# Side chains at the interface of a minibinder and a hydrolase-like domain

The target is a KANL3/Tex30 alpha/beta hydrolase-like domain-containing protein from Bacteroidota, and the sequence used here may represent a single domain of it.

Target sequence: MSTKRISIPVSSAIGKVSAAYDVPANATCLLSLAHGAGANMDHAFMVSLAEALSAAGIGAMRFNFPFMENKKGRPDSPAVAHQTIEAAINKARDLFPDLPLFAAGKSFGGRMSSQYLSTHPEAEVMGIVFYGFPLHAAGKPSIDRAEHLKAVKVPMLFLQGTKDTLAQWDLIEEVTGSLKKAKLVKLEGADHSFKAGKQDIMSLLVKATSEWTQKLLKK

The starting design is a helical minibinder of 86 residues: QEFDIDEALRNFPRDLKRHVVYVVEQAARQKKHSPEEARRIAEEVRRAIARAKDLDAIIREVRKVLAGVDGGADVFDILDEDLEAR

A model of the two together, with the target as the first chain:
């Protein structure tokens, strides 16, 4: 299965962004997969994740946020990021109307996707997968950035490393335990890059994603 | 009144630039760079942003430096979350 590259129109003011999808022949579902602030859709982690998901029968459509598309320094405002996420979800629905769709993101991309979903319960996604939810700034523990998660109506999967400095373990455990539709997966020893020495954390990410999505698909 | 990073840059640009360099160094240490390597990365950032005139220019130069750094995307994520918290 080869990667297909497309363009996604967002709005006249924002323009178009690049996207790429990897959808295996017998895909069971599709992730609309948003990159983090320090990456773009073609960053090695994003590509490796999409390839590993595809090998497990899970399609992924990666897309750029406008700030990376236009080579800006600062990440987009929430308003611009949310419009881009909406456009990506709608494009995925148009291209693959028969595939169950999930929102997903690394770090910033996950947080922005969850903010969008918190104000758009009509969005046609079955859930959201967080590859490292950025709960707080390093050294400044807080749960304030999770407040909007209370308004997210779909199931949420949190894949979190225990050494991730953007999410102190006891705090992410508290947040996810207070949410009715959240599942927290512990990646022992992994940091925000999902590195834990020479361990194959990518296989664990894909296994958890596959098991969680399959459970939701059987409903 | 809320802290405005763009206004701070206009009024106290050396303080903001020093903070960015500090956060990059601390983030590089968290990504298991040696103290020497973290200082080298931070110094490269310091030189790269020396003439930047606004926050967007500062961040663009930081991205360029971190593009050549192992784990640089996550160093950037740490910086971004720090700046957003201010």
């Amino acid at each position: 299965m080869s990667t297909k590259r497309i363009s996604i129109p967002v709005s006249s003011a924002i323009g178009k962004v690049s996207a790429a999808y990897d959808v295996p022949a017998n895909a069971t579902c599709l992730l609309s997969l948003a990159h983090g602030a320090g990456a773009n859709m073609d960053h090695a982690f994003m590509v490796s994740l999409a390839e590993a998901l595809s090998a497990a029968g899970i399609g992924a459509m990666r897309f750029n946020f406008p700030f990376m598309e236009n080579k800006k320094g600062r990440p987009d405002s929430p308003a611009v990021a949310h419009q881009t996420i909406e456009a990506a979800i709608n494009k995925a629905r148009d291209l693959f109307p028969d595939l169950p769709l999930f929102a997903a993101g690394k770090s910033f991309g996950g947080r922005m996707s969850s903010q969008y979903l918190s104000t758009h319960p009509e969005a046609e996604v079955m859930g959201i997968v967080f590859y490292g939810f950025p709960l707080h700034a390093a050294g400044k523990p807080s749960i304030d950035r999770a407040e909007h998660l209370k308004a997210v109506k779909v199931p949420m999967l949190f894949l979190q490393g225990t050494k991730d400095t953007l999410a102190q373990w006891d705090l992410i455990e508290e947040v996810t335990g207070s949410l009715k539709k959240a599942k927290l997966v512990k990646l022992e020893g992994a940091d925000h890059s999902f590195k834990a020495g020479k361990q194959d954390i990518m296989s664990l990410l894909v296994k958890a994603t596959s098991e969680w999505t399959q459970k939701l698909l059987k409903k | 009144q809320e802290f405005d990073i763009d206004e701070a840059l206009r009024n106290f640009p050396r303080d903001l630039k020093r903070h960015v360099v500090y956060v990059v160094e601390q983030a590089a240490r968290q990504k298991k760079h040696s103290p020497e390597e973290a200082r080298r990365i931070a110094e490269e950032v310091r030189r790269a942003i020396a003439r930047a005139k606004d926050l967007d220019a500062i961040i663009r130069e930081v991205r360029k430096v971190l593009a050549g750094v192992d784990g640089g995307a996550d160093v950037f994520d740490i910086l971004d979350e720090d700046l957003e918290a201010r």

The site on the target consists mostly of loops. Those at G36–G38 and K71–P75 offer backbone groups for hydrogen bonding. P134, A137 and L166 provide nonpolar surface near the positively charged R111, K140 and R145, while D191, H192 and S193 form a polar patch. The binder approaches chiefly through helices 4 and 5, with help from helix 2.

All structures here are computed, and every outcome comes from a prediction of the interface rather than a measurement. Each variant is made from, and compared with, the best design so far, called the incumbent.

## Helix 4 and the target's K71–P75 loop

The first variant carries D56→T in binder helix 4, and the modelled interface deteriorates sharply. In the starting design, D56 hydrogen-bonds to the backbone of target G73 and R74. Threonine lacks the carboxylate and branches close to its own backbone, so it probably cannot hold this loop in the same way. The variant cannot be placed reliably on the target, which leaves its contacts unknown. D56 stays.

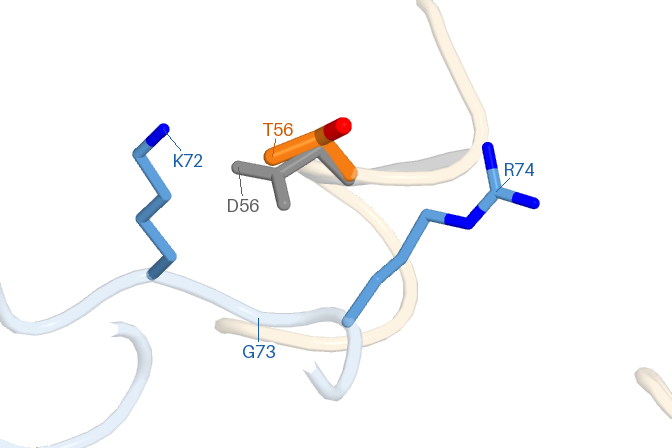
D56→T near target K72, G73 and R74, with the variant laid onto the incumbent's pose; the old side chain is gray, the new one orange and the target's residues blue. Throughout, dashed lines are the polar contacts of just the one model drawn; the text goes by what most predictions agree on, which may be fewer bonds.

One turn along the helix, I59→L improves the modelled interface greatly. Both side chains rest against target G73 and R74, and binder R63 gains a hydrogen bond to the backbone of target K72. Leucine branches farther from the backbone than isoleucine and generally suits a helix better, which may let helix 4 settle more comfortably against the loop. This variant becomes the incumbent.

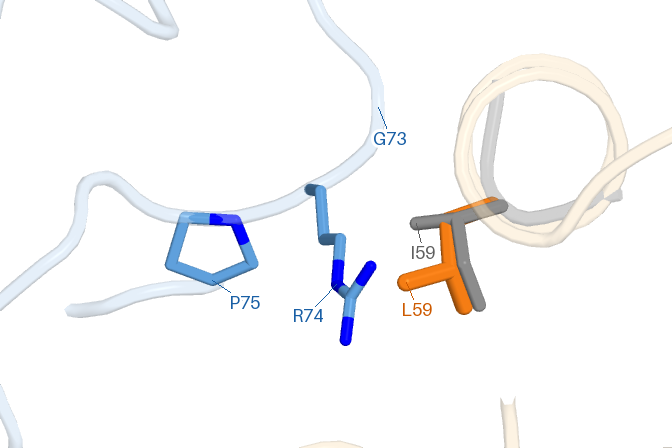
I59→L beside target G73, R74 and P75.

## Helix 5 across the site

With E81→L in binder helix 5, the modelled interface improves. The glutamate forms salt bridges with target R111 and R145 and lies against P134, R145 and L166. Leucine gives up the salt bridges and a backbone hydrogen bond to R145, but keeps the packing and extends it to A137. Meanwhile, binder E84 pairs with R145, and binder R86 no longer sits near the like charge of target K140. The gain may owe as much to these neighbors as to leucine itself. L81 is carried forward.

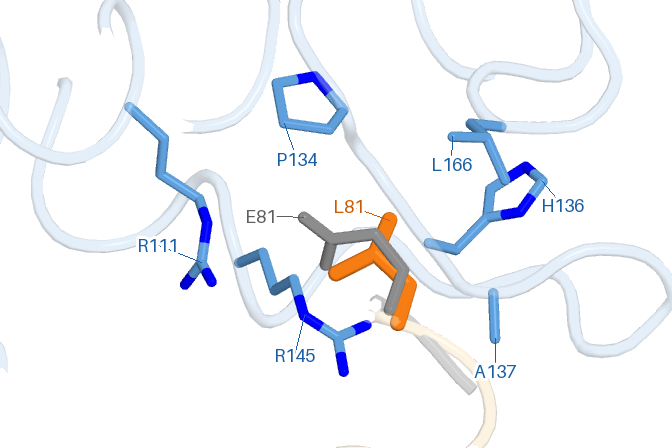
E81→L among target R111, P134, A137, R145 and L166.

The adjacent mutation D80→W leaves the modelled interface essentially unchanged. Aspartate contacts target A37 and P75, and the larger tryptophan reaches R74 as well. Binder D56 and L81 also pick up contacts, which shows that touching more of the target need not make a better design. The incumbent keeps D80.

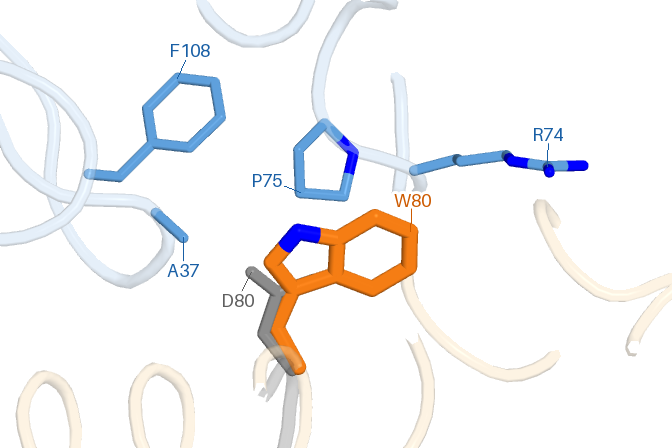
D80→W with target A37, R74, P75 and F108.

Near the start of helix 5, D74→M makes the modelled interface deteriorate markedly. D74 lies close to the like charge of target D191, but it also sits against H192 and S193 and hydrogen-bonds to S193. Methionine removes the repulsion and retains only the H192 contact. In helix 4, binder L55 and R60 lose their packing against target K72–R74, suggesting that the disturbance spreads across the interface. The variant is set aside.

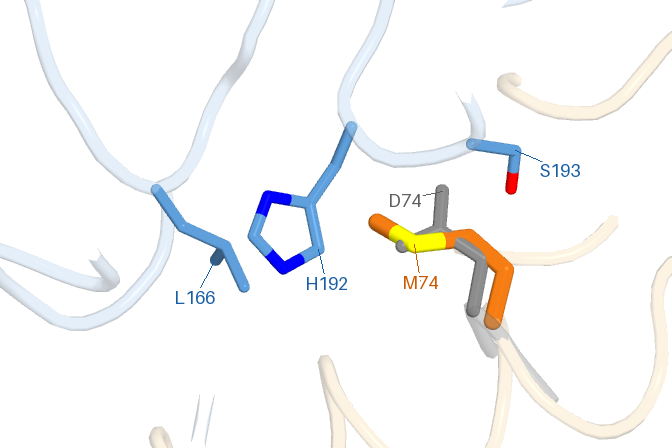
D74→M near target L166, H192 and S193.

Next comes A73→M, and the modelled interface deteriorates severely. The binder's alanine fits against target G38 and H43, whereas methionine finds no lasting contact. Binder R63 also comes away from target F67 and M68, and binder Q30 loses its hydrogen bond to target T165. A plausible reading is that a space suited to a methyl group cannot take a long side chain without displacing the binder. A73 is retained.

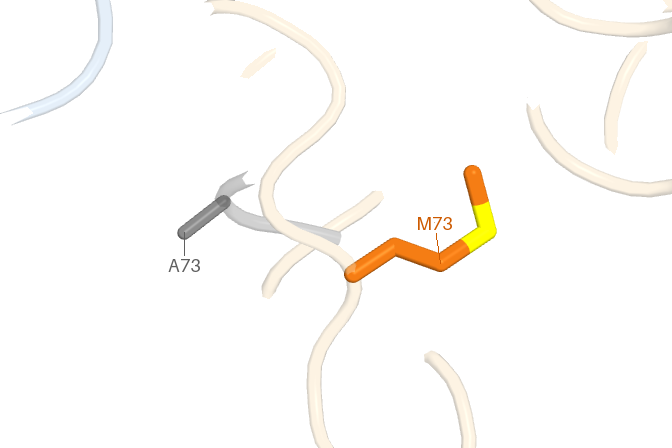
A73→M, with the old binder laid onto the new pose and no target residue near enough to draw.

## Helices 4 and 5 and the binder's loops

A variant combining R63→E, D77→V, L81→Q and E84→D causes a large deterioration of the modelled interface. In the incumbent, R63 hydrogen-bonds to the backbone of target A37, K72 and G73, and D77 to that of A37 and G38. L81 covers the nonpolar patch, and E84 pairs with target R111 and R145. The mutations respectively reverse a charge, remove a carboxylate, add polarity and shorten an acid's reach. Any could be harmful, but the prediction yields no dependable arrangement of the complex, and none can be singled out. All four are dropped.

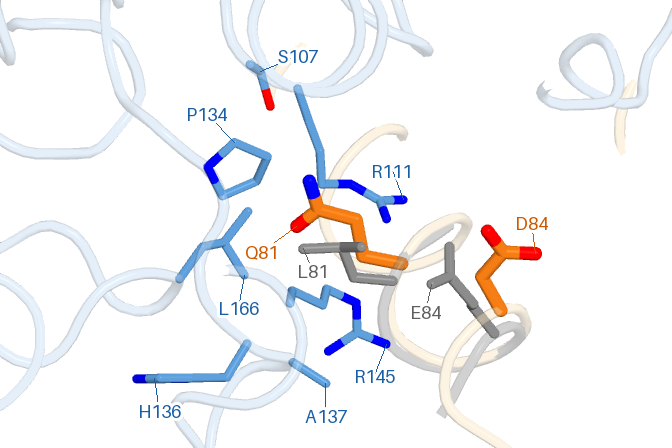
E84→D and L81→Q, with the variant laid onto the incumbent's pose, near target R111, P134, A137, R145 and L166.

After K32→G, in a binder loop, the modelled interface is about as before. Neither lysine nor glycine makes sustained contact with the target, so there is presumably little to lose by removing the side chain. Binder D80 slips away from target P75 without evident cost. The incumbent stands.

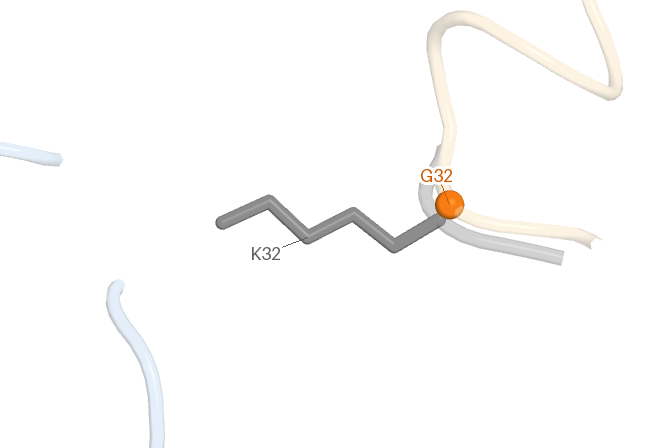
K32→G, with no target residue close enough to be shown.

Introducing F12→P, D74→M, D80→W and D82→A together improves the modelled interface. M74 now lies against target D191, H192 and S193, without aspartate's charge conflict, and W80 adds R74 to the contacts with A37 and P75. P12, in a binder loop, only grazes target K140, while A82 gives up a salt bridge to K140 and just brushes A137. Helix 1 changes its contacts too: binder I5 meets target A138 and T165, and binder D6 trades a salt bridge with R74 for a hydrogen bond to the G139 backbone.

Alone, D74→M is strongly unfavorable and D80→W is neutral, so the effect of a side chain appears to depend on its company. No single mutation can be credited, and all four pass into the new incumbent.

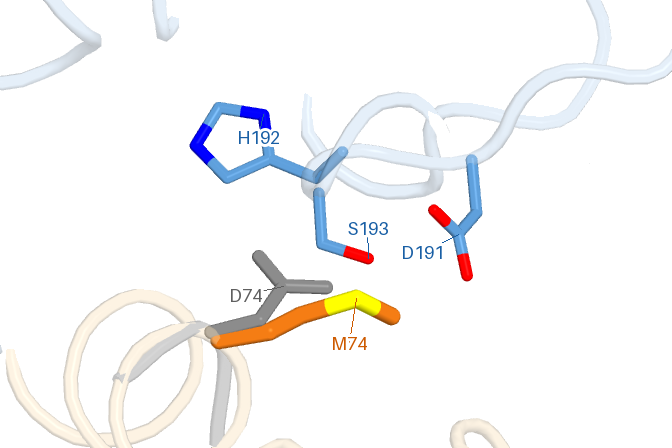
D74→M in the combined variant, beside target D191, H192 and S193.

## Contacts around the target's loops

In binder helix 4, L55→E makes no appreciable difference to the modelled interface. Glutamate preserves leucine's packing against target R74 and adds a salt bridge to it, but binder W80 loses contact with the same arginine. The changes may offset each other, or the ion pair may be worth little in competition with water. L55 remains.

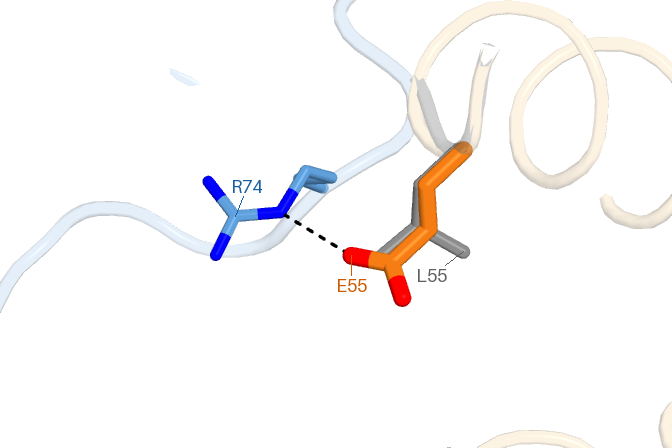
L55→E next to target R74.

When D6→S, R10→H, R60→G and A73→L are made together, the modelled interface deteriorates. S6 loses the hydrogen bond to target G139, H10 lacks the backbone hydrogen bond that R10 makes to K140, and G60 retains almost none of arginine's packing against K72 and G73. L73 contacts target A39 and H43 instead of G38 and H43. Binder K31 and R63 also lose hydrogen bonding. The result is consistent with a preference for alanine at position 73, although the other losses could equally explain it. The incumbent is kept.

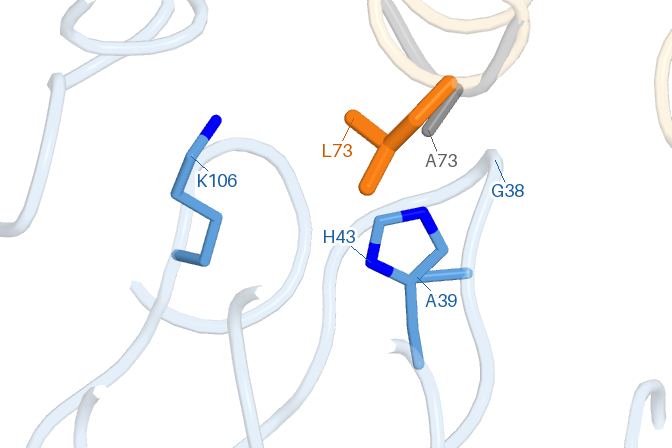
A73→L among target G38, A39, H43 and K106.

## The nonpolar and polar patches

Restoring the starting residue with L81→E leaves the modelled interface about level. Glutamate keeps the contacts with target P134 and L166, loses A137, and engages R145 through packing, a salt bridge and a backbone hydrogen bond. Binder E84 loses its own salt bridge to R145, so the two acids may compete for one partner. Leucine's earlier advantage thus seems to depend on the surrounding sequence. L81 stays in the incumbent.

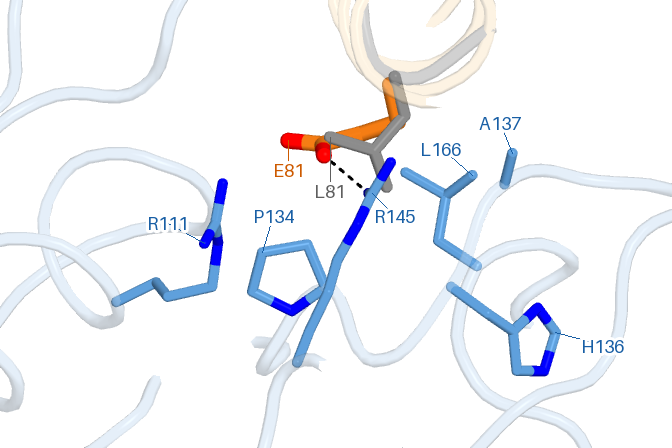
L81→E with target R111, P134, A137, R145 and L166.

The modelled interface holds steady under the combination K31→E, D77→E, W80→Y and L81→F. E77 keeps the hydrogen bonds to the backbone of target A37 and G38 and adds others to S107 and the F108 backbone, but loses the salt bridge with K106. Both Y80 and F81 reach target F108. In helix 2, E31 replaces an attraction to target D191 with a like charge. Gains in helix 5 may balance that penalty, though the individual effects are not separated. None of the mutations is adopted.

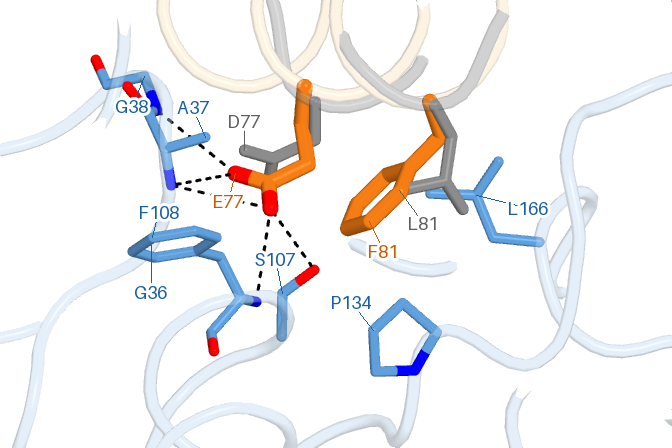
D77→E and L81→F near target A37, G38, S107, F108, P134 and L166.

With K31→Y alone, the modelled interface neither improves nor deteriorates noticeably. Lysine forms a salt bridge with target D191 and a hydrogen bond to S193, whereas tyrosine merely skims these residues and K195. Binder E84 also loses its pairing with target R111. These polar contacts appear dispensable in this setting, but tyrosine offers no advantage, and K31 is kept.

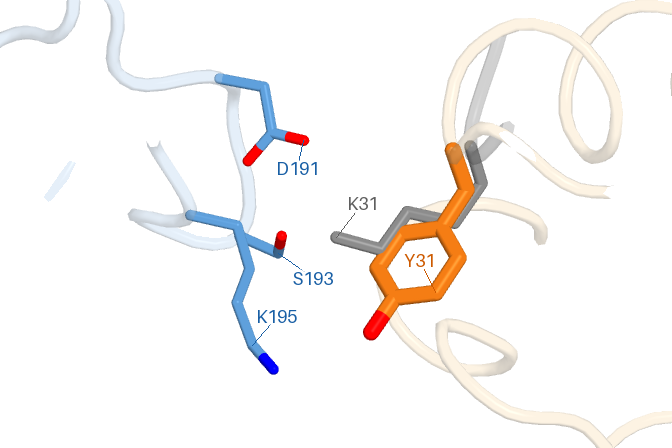
K31→Y beside target D191, S193 and K195.

## The surface around target P75

The mutation W80→M has little net effect on the modelled interface. Of tryptophan's partners, target A37, R74 and P75, methionine retains only P75. Binder D77 loses its hydrogen bond to A37 and its salt bridge with K106, and binder E84 parts from R111. The contacts do not explain why these losses cost so little. W80 remains in place.

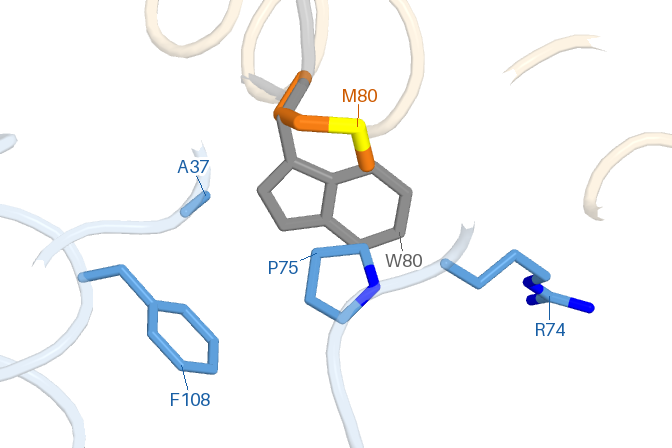
W80→M with target A37, R74, P75 and F108.

Back in helix 4, L59→Y gives a modelled interface comparable to the incumbent's. Tyrosine lies against target G73 and R74 and extends to P75. Binder W80 gains packing against F108, R111 and P134, while binder R63 loses interactions with K72 and G73, and D77 its salt bridge with K106. Since both leucine and tyrosine serve here, isoleucine's drawback is more likely its branching near the backbone than its size. L59 is retained.

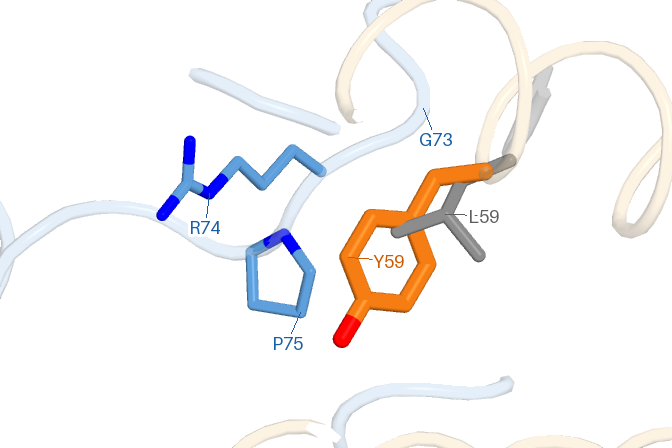
L59→Y beside target G73, R74 and P75.

## The interface as a whole

The best design carries F12→P, I59→L, D74→M, D80→W, E81→L and D82→A. Its modelled interface is greatly improved over the start and is predicted with confidence.

Final sequence: QEFDIDEALRNPPRDLKRHVVYVVEQAARQKKHSPEEARRIAEEVRRAIARAKDLDAILREVRKVLAGVDGGAMVFDILWLALEAR

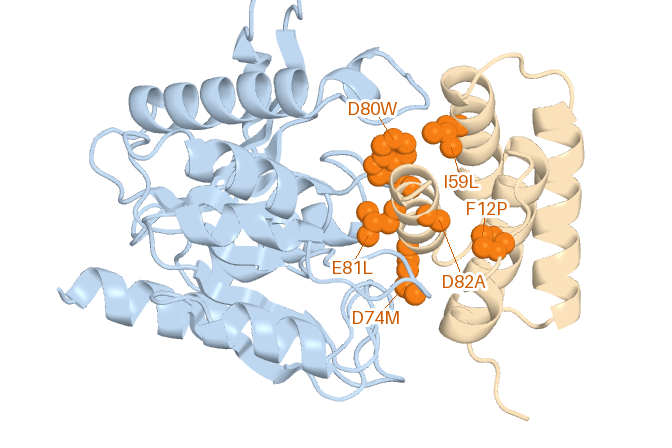
The final complex, with the target pale blue, the binder pale orange and the side chains that differ from the start as orange spheres.

On helix 4, the predictions favor aspartate at binder position 56, bonding to the backbone of the target's K71–P75 loop, and leucine or tyrosine at 59, lying against it. On helix 5, they favor a small residue at 73, beside target G38 and H43. Arginine at 63 and an acid at 77 supply further hydrogen bonds to the target backbone, and glutamate at 84 meets its arginines, although these positions are varied only in combinations.

Leucine at binder position 81 suits the patch around target P134 and L166, with glutamate doing as well in the final sequence. Positions 31, 32, 55 and 80 tolerate quite different side chains. Methionine at 74 is favored only as part of a group of mutations and is best avoided alone. The predictions also argue against threonine at 56, isoleucine at 59, bulk at 73, and disrupting the chemistry of positions 63, 77, 81 and 84 all at once.